Q: Let's begin with the sequences. The target is a bacterial single-stranded DNA-binding protein, and the binder is a 75-residue minibinder.

Target: MNNVVLKGRLTKDVELRYTQASEPKAYCMFGLAVNRMKQGECDFINCKAWGKTAEFIGQYFKKGQEILLQGRIEVSTQDTDGVKKTFTNVVAERVEFCGSKGDNQASNTDGSAGFTPTNFDEDDDLPF

Starting binder: SKRNRRKYLEFLKDQFEQMAYILPDVDPDWLLEYAIDDIRDFAEENGIDDEELEEFIEEMREFAEKVKEEREANQ

How does the starting design sit?

A: The binder is helical, and its first helix does most of the work. That helix lies along target strands, where binder Phe11 packs on Gly31, Phe44, Ile45 and Asn46, while Gln18 and Tyr21 reach Phe87. Near its start, Lys7 pairs with target Asp43 and Tyr8 packs on Phe44 and Phe128. The loop after it places Leu23 on Tyr27. The second helix adds Asp38, paired with target Lys12, and Phe42, which packs on Phe128. Everything said here about structure or binding comes from a model's prediction, and none of it has been tested at the bench.

Q: Take Asn4Phe and Glu17Gln together, both on the first helix. Explain what they do to the binding of the binder.

A: They are predicted to impair it, by a large margin, so the starting design remains the running best. Before the change, Asn4 hydrogen-bonds to the backbone of target Gly40 and packs on Pro127, while Glu17 forms a salt bridge with Lys85 and packs on Phe87. With both mutations, the model settles on no placement it trusts, so there are no new contacts to compare. Losing the charge that pairs with Lys85 may contribute, but the two changes can't be separated.

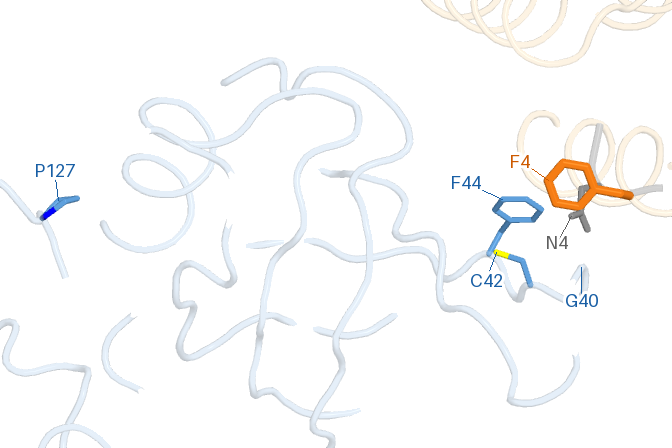
Asn4Phe, with the old side chain in gray, the new one in orange and target residues Gly40, Cys42, Phe44 and Pro127 in blue. In every panel, a dashed line is a polar contact in that particular model; the text goes by what most predictions agree on, which may be fewer bonds.

Q: Next is Lys7Glu, near the start of the first helix. How would you describe its impact on binding?

A: Negative, most likely, and the running best stays as it is. Lys7 forms a salt bridge with target Asp43, hydrogen-bonds to the backbone of Cys42 and packs on Phe44. Glu7 keeps only the packing on Phe44. The likely reason is charge: a negative side chain can't pair with Asp43 and should be repelled by it.

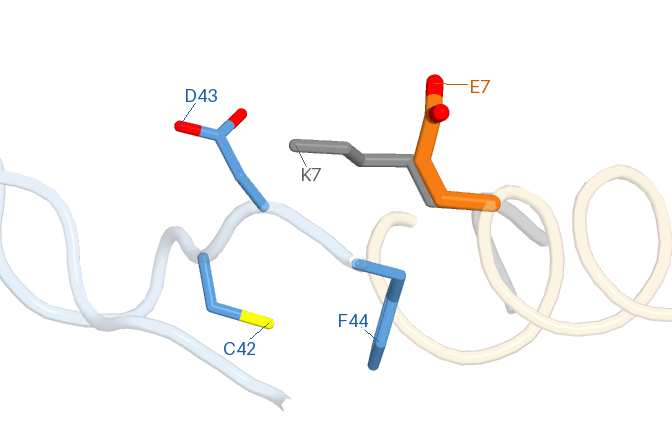
Lys7Glu beside target residues Cys42, Asp43 and Phe44.

Q: Met19Glu lies further along the same helix. Would you expect it to destabilise the binder–target complex?

A: No, the complex is likely stabilised, and this variant becomes the running best. Met19 packs only on target Met29. Glu19 still touches Met29, and adds a salt bridge with Arg17 and contact with Tyr27, including a hydrogen bond. A negative charge probably suits a site so close to an arginine.

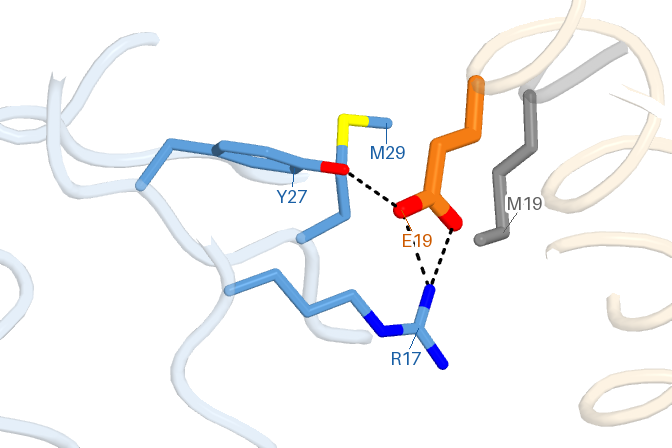
Met19Glu beside target residues Arg17, Tyr27 and Met29.

Q: Now two mutations at once, Gln18Asn on the first helix and Leu23Met in the loop that follows. What are they likely to do to binding?

A: Likely enhance it, so both are carried forward in the new running best. Gln18 packs on target Met29, Phe87 and Asn89 and hydrogen-bonds to Asn46. The shorter Asn18 packs on Phe87 and hydrogen-bonds to Asn89 instead. Met23 keeps Leu23's packing on Tyr27 and Trp50. The contacts are rearranged more than increased, so they don't clearly explain the gain, and neither mutation can claim it alone.

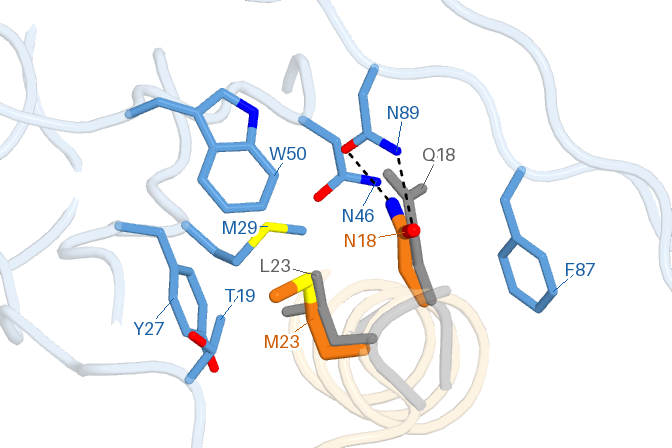
Gln18Asn and Leu23Met beside target residues Thr19, Tyr27, Met29, Asn46, Trp50, Phe87 and Asn89.

Q: Consider Glu19Met with Tyr21Phe, both on the first helix. Is the pair deleterious to binding of the target?

A: Yes, it is predicted to be deleterious, and the running best keeps Glu19 and Tyr21. Met19 holds on to target Met29 but gives up the salt bridge with Arg17 and the hydrogen bond to Tyr27. Phe21 still packs on Thr77, Gln78 and Phe87, and also reaches Ser76. The lost charge pairing is a plausible cause, though this variant can't say how much each mutation matters.

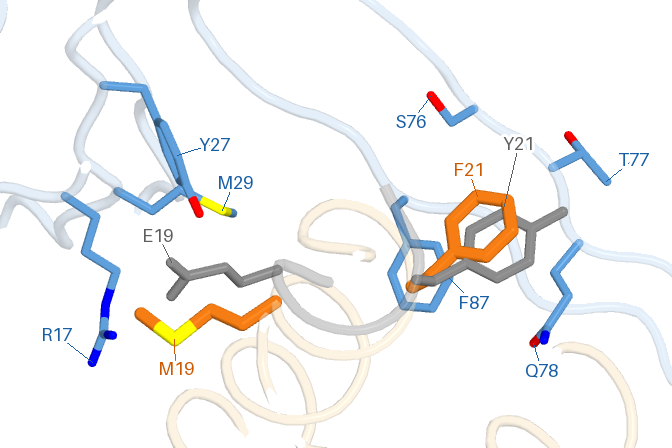
Glu19Met and Tyr21Phe beside target residues Arg17, Tyr27, Met29, Ser76, Thr77, Gln78 and Phe87.

Q: Glu45Pro is on the second helix. Explain what it does to the binding of the binder.

A: It is predicted to leave binding about unchanged, and the running best stands. Glu45 forms a salt bridge with target Lys63, and Pro45 has no lasting contact with the target. That bridge probably adds little, as charge pairs at an exposed edge often do.

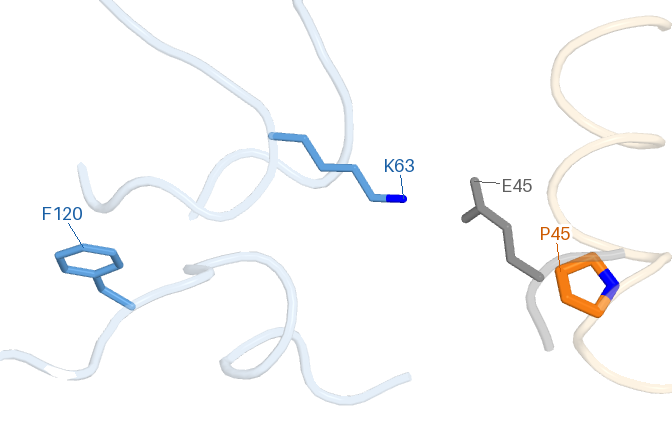
Glu45Pro beside target residues Lys63 and Phe120.

Q: Ile22His is at the end of the first helix. How would you describe its impact on binding?

A: Positive, most likely, and His22 joins the running best. Ile22 packs on target Met29 alone. His22 packs on Met29, Ser76 and Phe87 and hydrogen-bonds to Ser76. An aromatic ring that is also polar can plausibly serve both the greasy and the polar neighbours here.

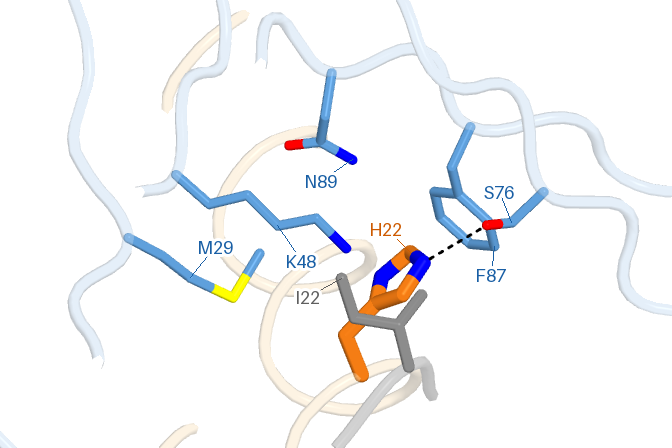
Ile22His beside target residues Met29, Lys48, Ser76, Phe87 and Asn89.

Q: Tyr21Phe now comes by itself. Would you expect it to destabilise the complex?

A: Yes, the complex is likely destabilised, and strongly, so Tyr21 stays in the running best. Tyr21 hydrogen-bonds to the backbone of target Thr77 and packs on Gln78 and Phe87. Phe21 keeps the packing and loses the hydrogen bond. Since the two side chains differ only by a hydroxyl, that lost bond is the likeliest reason.

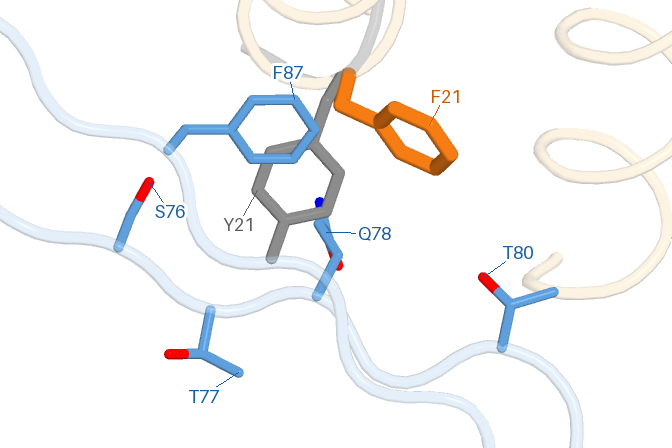
Tyr21Phe beside target residues Ser76, Thr77, Gln78, Thr80 and Phe87.

Q: What's Leu12Asn, in the middle of the first helix, likely to do to binding?

A: Likely diminish it, by a large margin, and the running best is kept. Leu12 only grazes target Lys12, and so does Asn12. Nearby, Gln15 loses its hydrogen bond to that lysine and Tyr21 its packing on Phe87, but Asp14 gains a salt bridge with Lys85. The direct contacts don't explain so large a drop.

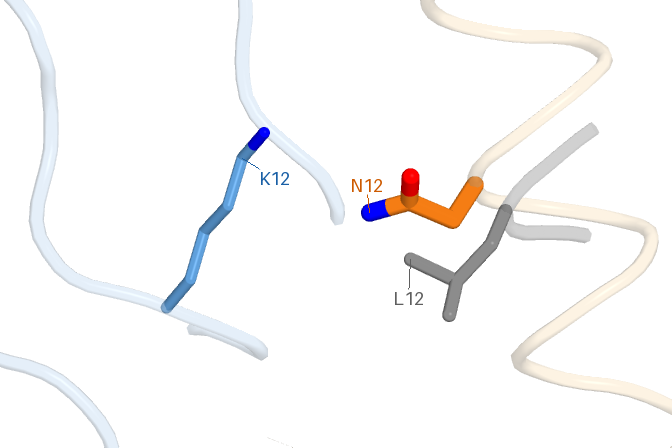
Leu12Asn beside target residue Lys12.

Q: Try Tyr21Phe again, this time with Glu69Lys on the third helix. Is the combination deleterious to binding of the target?

A: Yes, it is predicted to be strongly deleterious, and neither mutation is kept. Residue 69 has no lasting contact with the target as either glutamate or lysine. Phe21 again packs on target Gln78 and Phe87 without Tyr21's hydrogen bond to the backbone of Thr77. That matches the result for Tyr21Phe by itself, though any share due to Glu69Lys remains unknown.

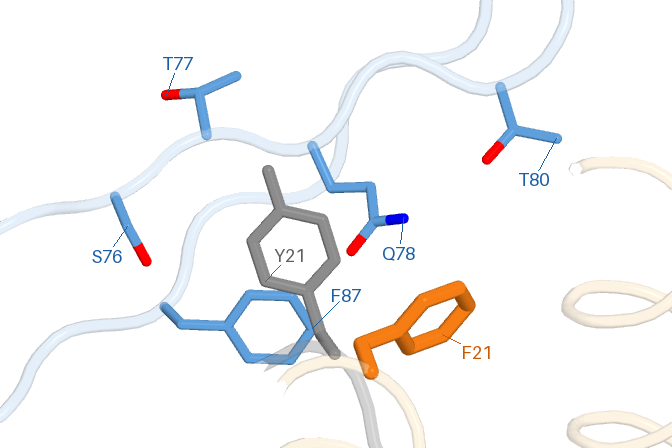
Tyr21Phe, from the variant that also carries Glu69Lys, beside target residues Ser76, Thr77, Gln78, Thr80 and Phe87.

Q: Asp14Asn is on the first helix. Explain what it does to the binding of the binder.

A: It is predicted to impair binding, so Asp14 stays in the running best. Asp14 merely brushes target Asn46, whereas Asn14 hydrogen-bonds to it. On contacts alone the variant looks no poorer, so they leave the result unexplained.

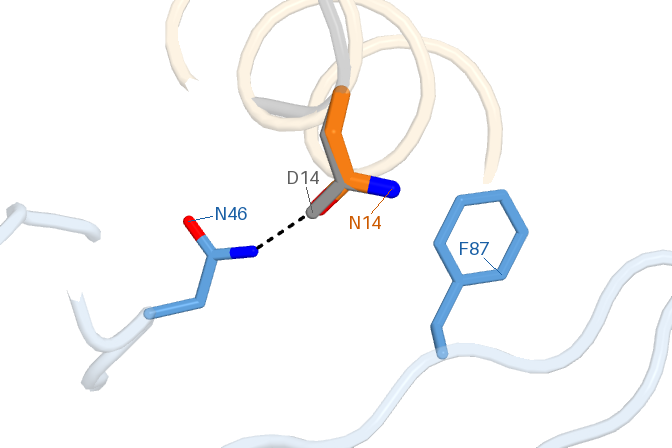
Asp14Asn beside target residues Asn46 and Phe87.

Q: Now Leu9Phe on the first helix together with Asp38Gly on the second. How would you describe their impact on binding?

A: Negative, most likely, and large; the running best is unchanged. Residue 9 has no lasting contact with the target before or after. Asp38 forms a salt bridge with target Lys12, and Gly38, having no side chain, can't replace it. That loss may matter, but Leu9Phe could also be responsible.

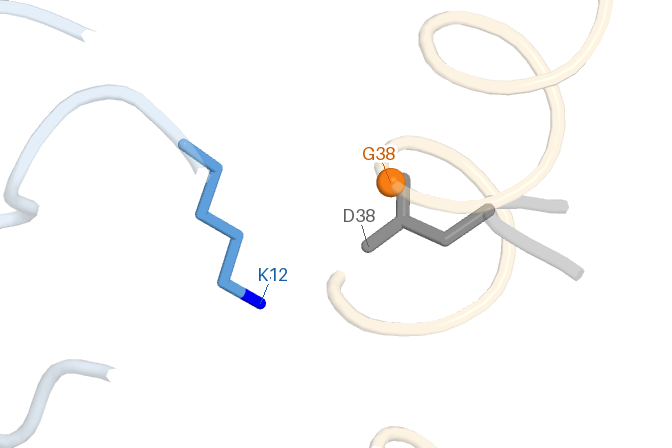
Asp38Gly, from the variant that also carries Leu9Phe, beside target residue Lys12.

Q: Glu19Gln keeps nearly the same size but removes the charge. Would you expect it to destabilise the complex?

A: Yes, the complex is likely destabilised, and Glu19 is retained. In the running best Glu19 is seen packing on target Met29, and Gln19 does the same. The salt bridge with Arg17 is no longer a listed contact at this stage, so the evidence is indirect. Still, a negative charge near that arginine may be what helps.

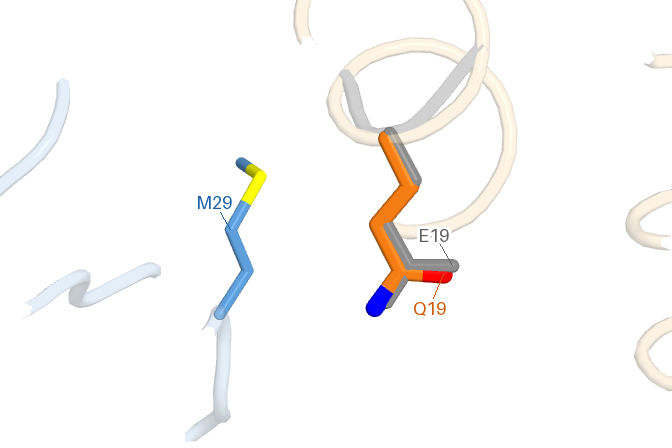
Glu19Gln beside target residue Met29.

Q: Lys68Arg is on the third helix. What's it likely to do to binding?

A: Likely nothing, and the running best stays put. Neither side chain has a lasting contact with the target, and both carry a positive charge, so little change is to be expected.

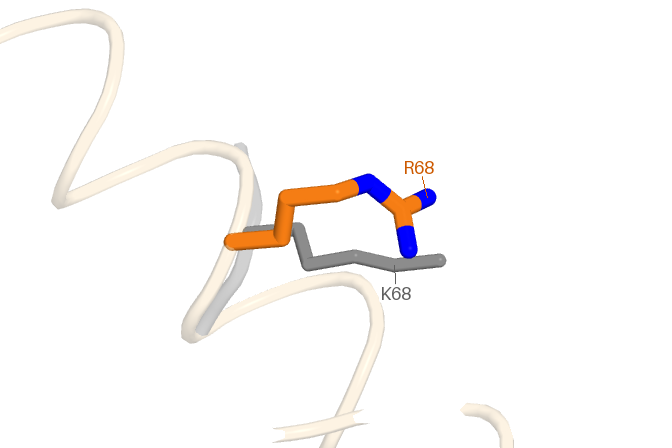
Lys68Arg, with no target residue close enough to be drawn.

Q: Return to the loop after the first helix for Met23Ser. Is it deleterious to binding of the target?

A: Yes, strongly deleterious according to the prediction, so Met23 stays. Met23 packs on target Arg17, Tyr27 and Met29, while Ser23 just grazes Tyr27. A small polar side chain probably can't fill the place of a long greasy one.

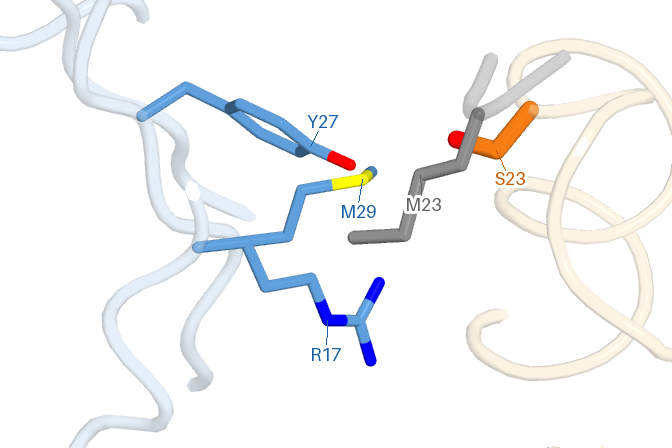
Met23Ser beside target residues Arg17, Tyr27 and Met29.

Q: His22Tyr swaps one aromatic ring for a larger one. Explain what it does to the binding of the binder.

A: It is predicted to impair binding by a large margin, and His22 is kept. His22 packs on target Met29, Ser76 and Phe87 and hydrogen-bonds to Ser76. Tyr22 has only marginal contact with Lys48, Glu74 and Ser76. The bulkier side chain probably doesn't fit the same space.

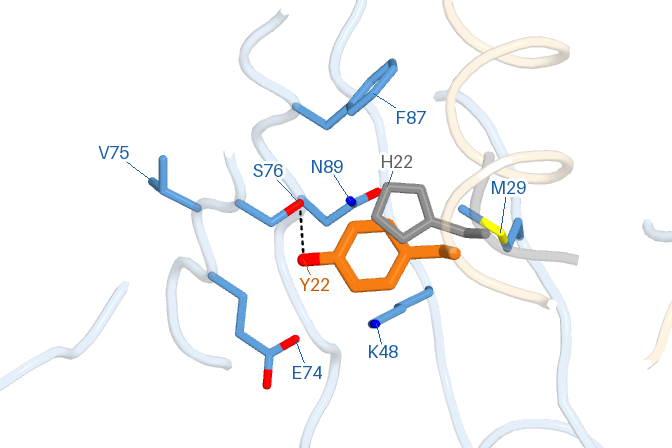
His22Tyr beside target residues Met29, Lys48, Glu74, Val75, Ser76, Phe87 and Asn89.

Q: Arg3Ala is near the start of the first helix. How would you describe its impact on binding?

A: Negligible, most likely, and the running best remains as it was. Arg3 forms a salt bridge with target Glu41, and Ala3 has no lasting contact. The bridge therefore seems to contribute little to the predicted binding.

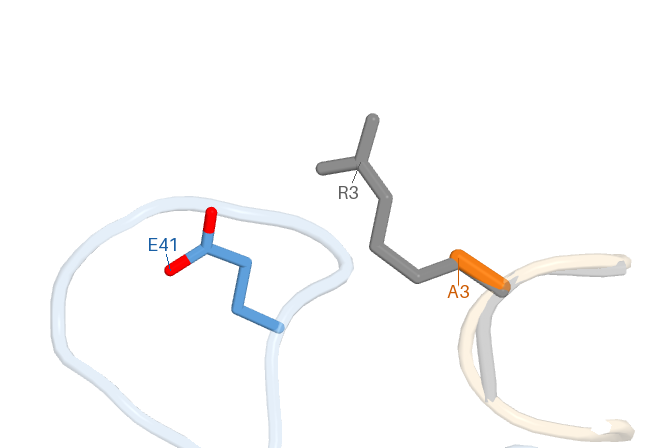
Arg3Ala beside target residue Glu41.

Q: Glu19Arg reverses the charge at position 19. Would you expect it to destabilise the complex?

A: Yes, the complex is likely destabilised, and strongly, so Glu19 is kept. Arg19 still packs on target Met29 and even hydrogen-bonds to its backbone. The extra bond doesn't rescue it, perhaps because a positive charge is poorly placed near Arg17.

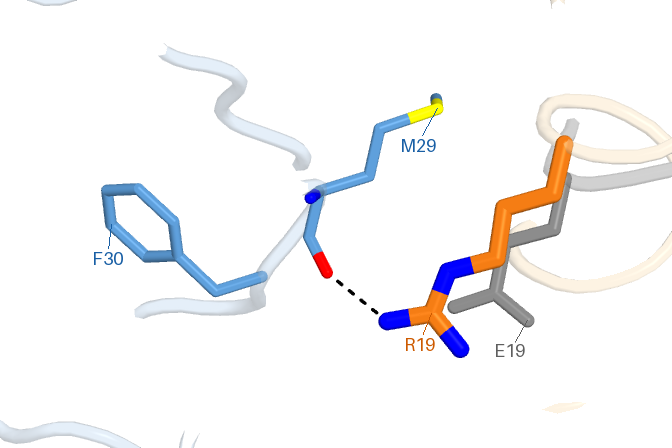
Glu19Arg beside target residues Met29 and Phe30.

Q: Which design leads at the end, and how does it compare with the start?

A: The best is the variant that gained Ile22His, which also carries Met19Glu, Gln18Asn and Leu23Met. It is predicted to bind far better than the starting design.

Final binder: SKRNRRKYLEFLKDQFENEAYHMPDVDPDWLLEYAIDDIRDFAEENGIDDEELEEFIEEMREFAEKVKEEREANQ

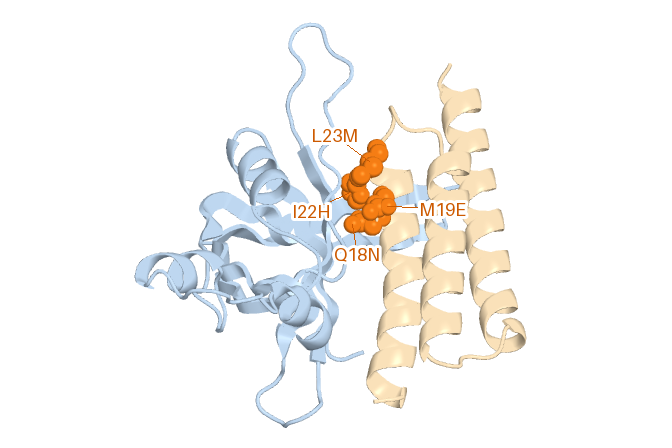
The whole final complex, with the target in pale blue, the binder in pale orange and the side chains that differ from the start as orange spheres.

Q: So what does this target want from a binder?

A: The predictions favor a first helix whose far end, with the loop after it, is matched closely to the target. Position 21 wants tyrosine: it needs the ring for Gln78 and Phe87, and the hydroxyl for the backbone of Thr77. Position 22 favors histidine over isoleucine, and tyrosine is to be avoided. Position 19 favors glutamate; glutamine is predicted to be worse and arginine much worse, while methionine also trails, though one of its two comparisons includes Tyr21Phe. Position 23 wants a long greasy side chain against Arg17, Tyr27 and Met29, not serine. Asparagine at 18 arrived together with Met23, so its own value is uncertain.

Nearer the start of the helix, position 7 favors a positive charge facing Asp43. Leucine at 12 and aspartate at 14 are best left alone, although the contacts don't show why. Asn4, Glu17 and Asp38 make sensible contacts, but they changed only in pairs, so keeping them is a precaution. Tyr8, Phe11 and Phe42 supply greasy contacts that were never tested. Positions 3, 45 and 68 tolerate the changes tried, which makes them better places to adjust other properties than to look for tighter predicted binding.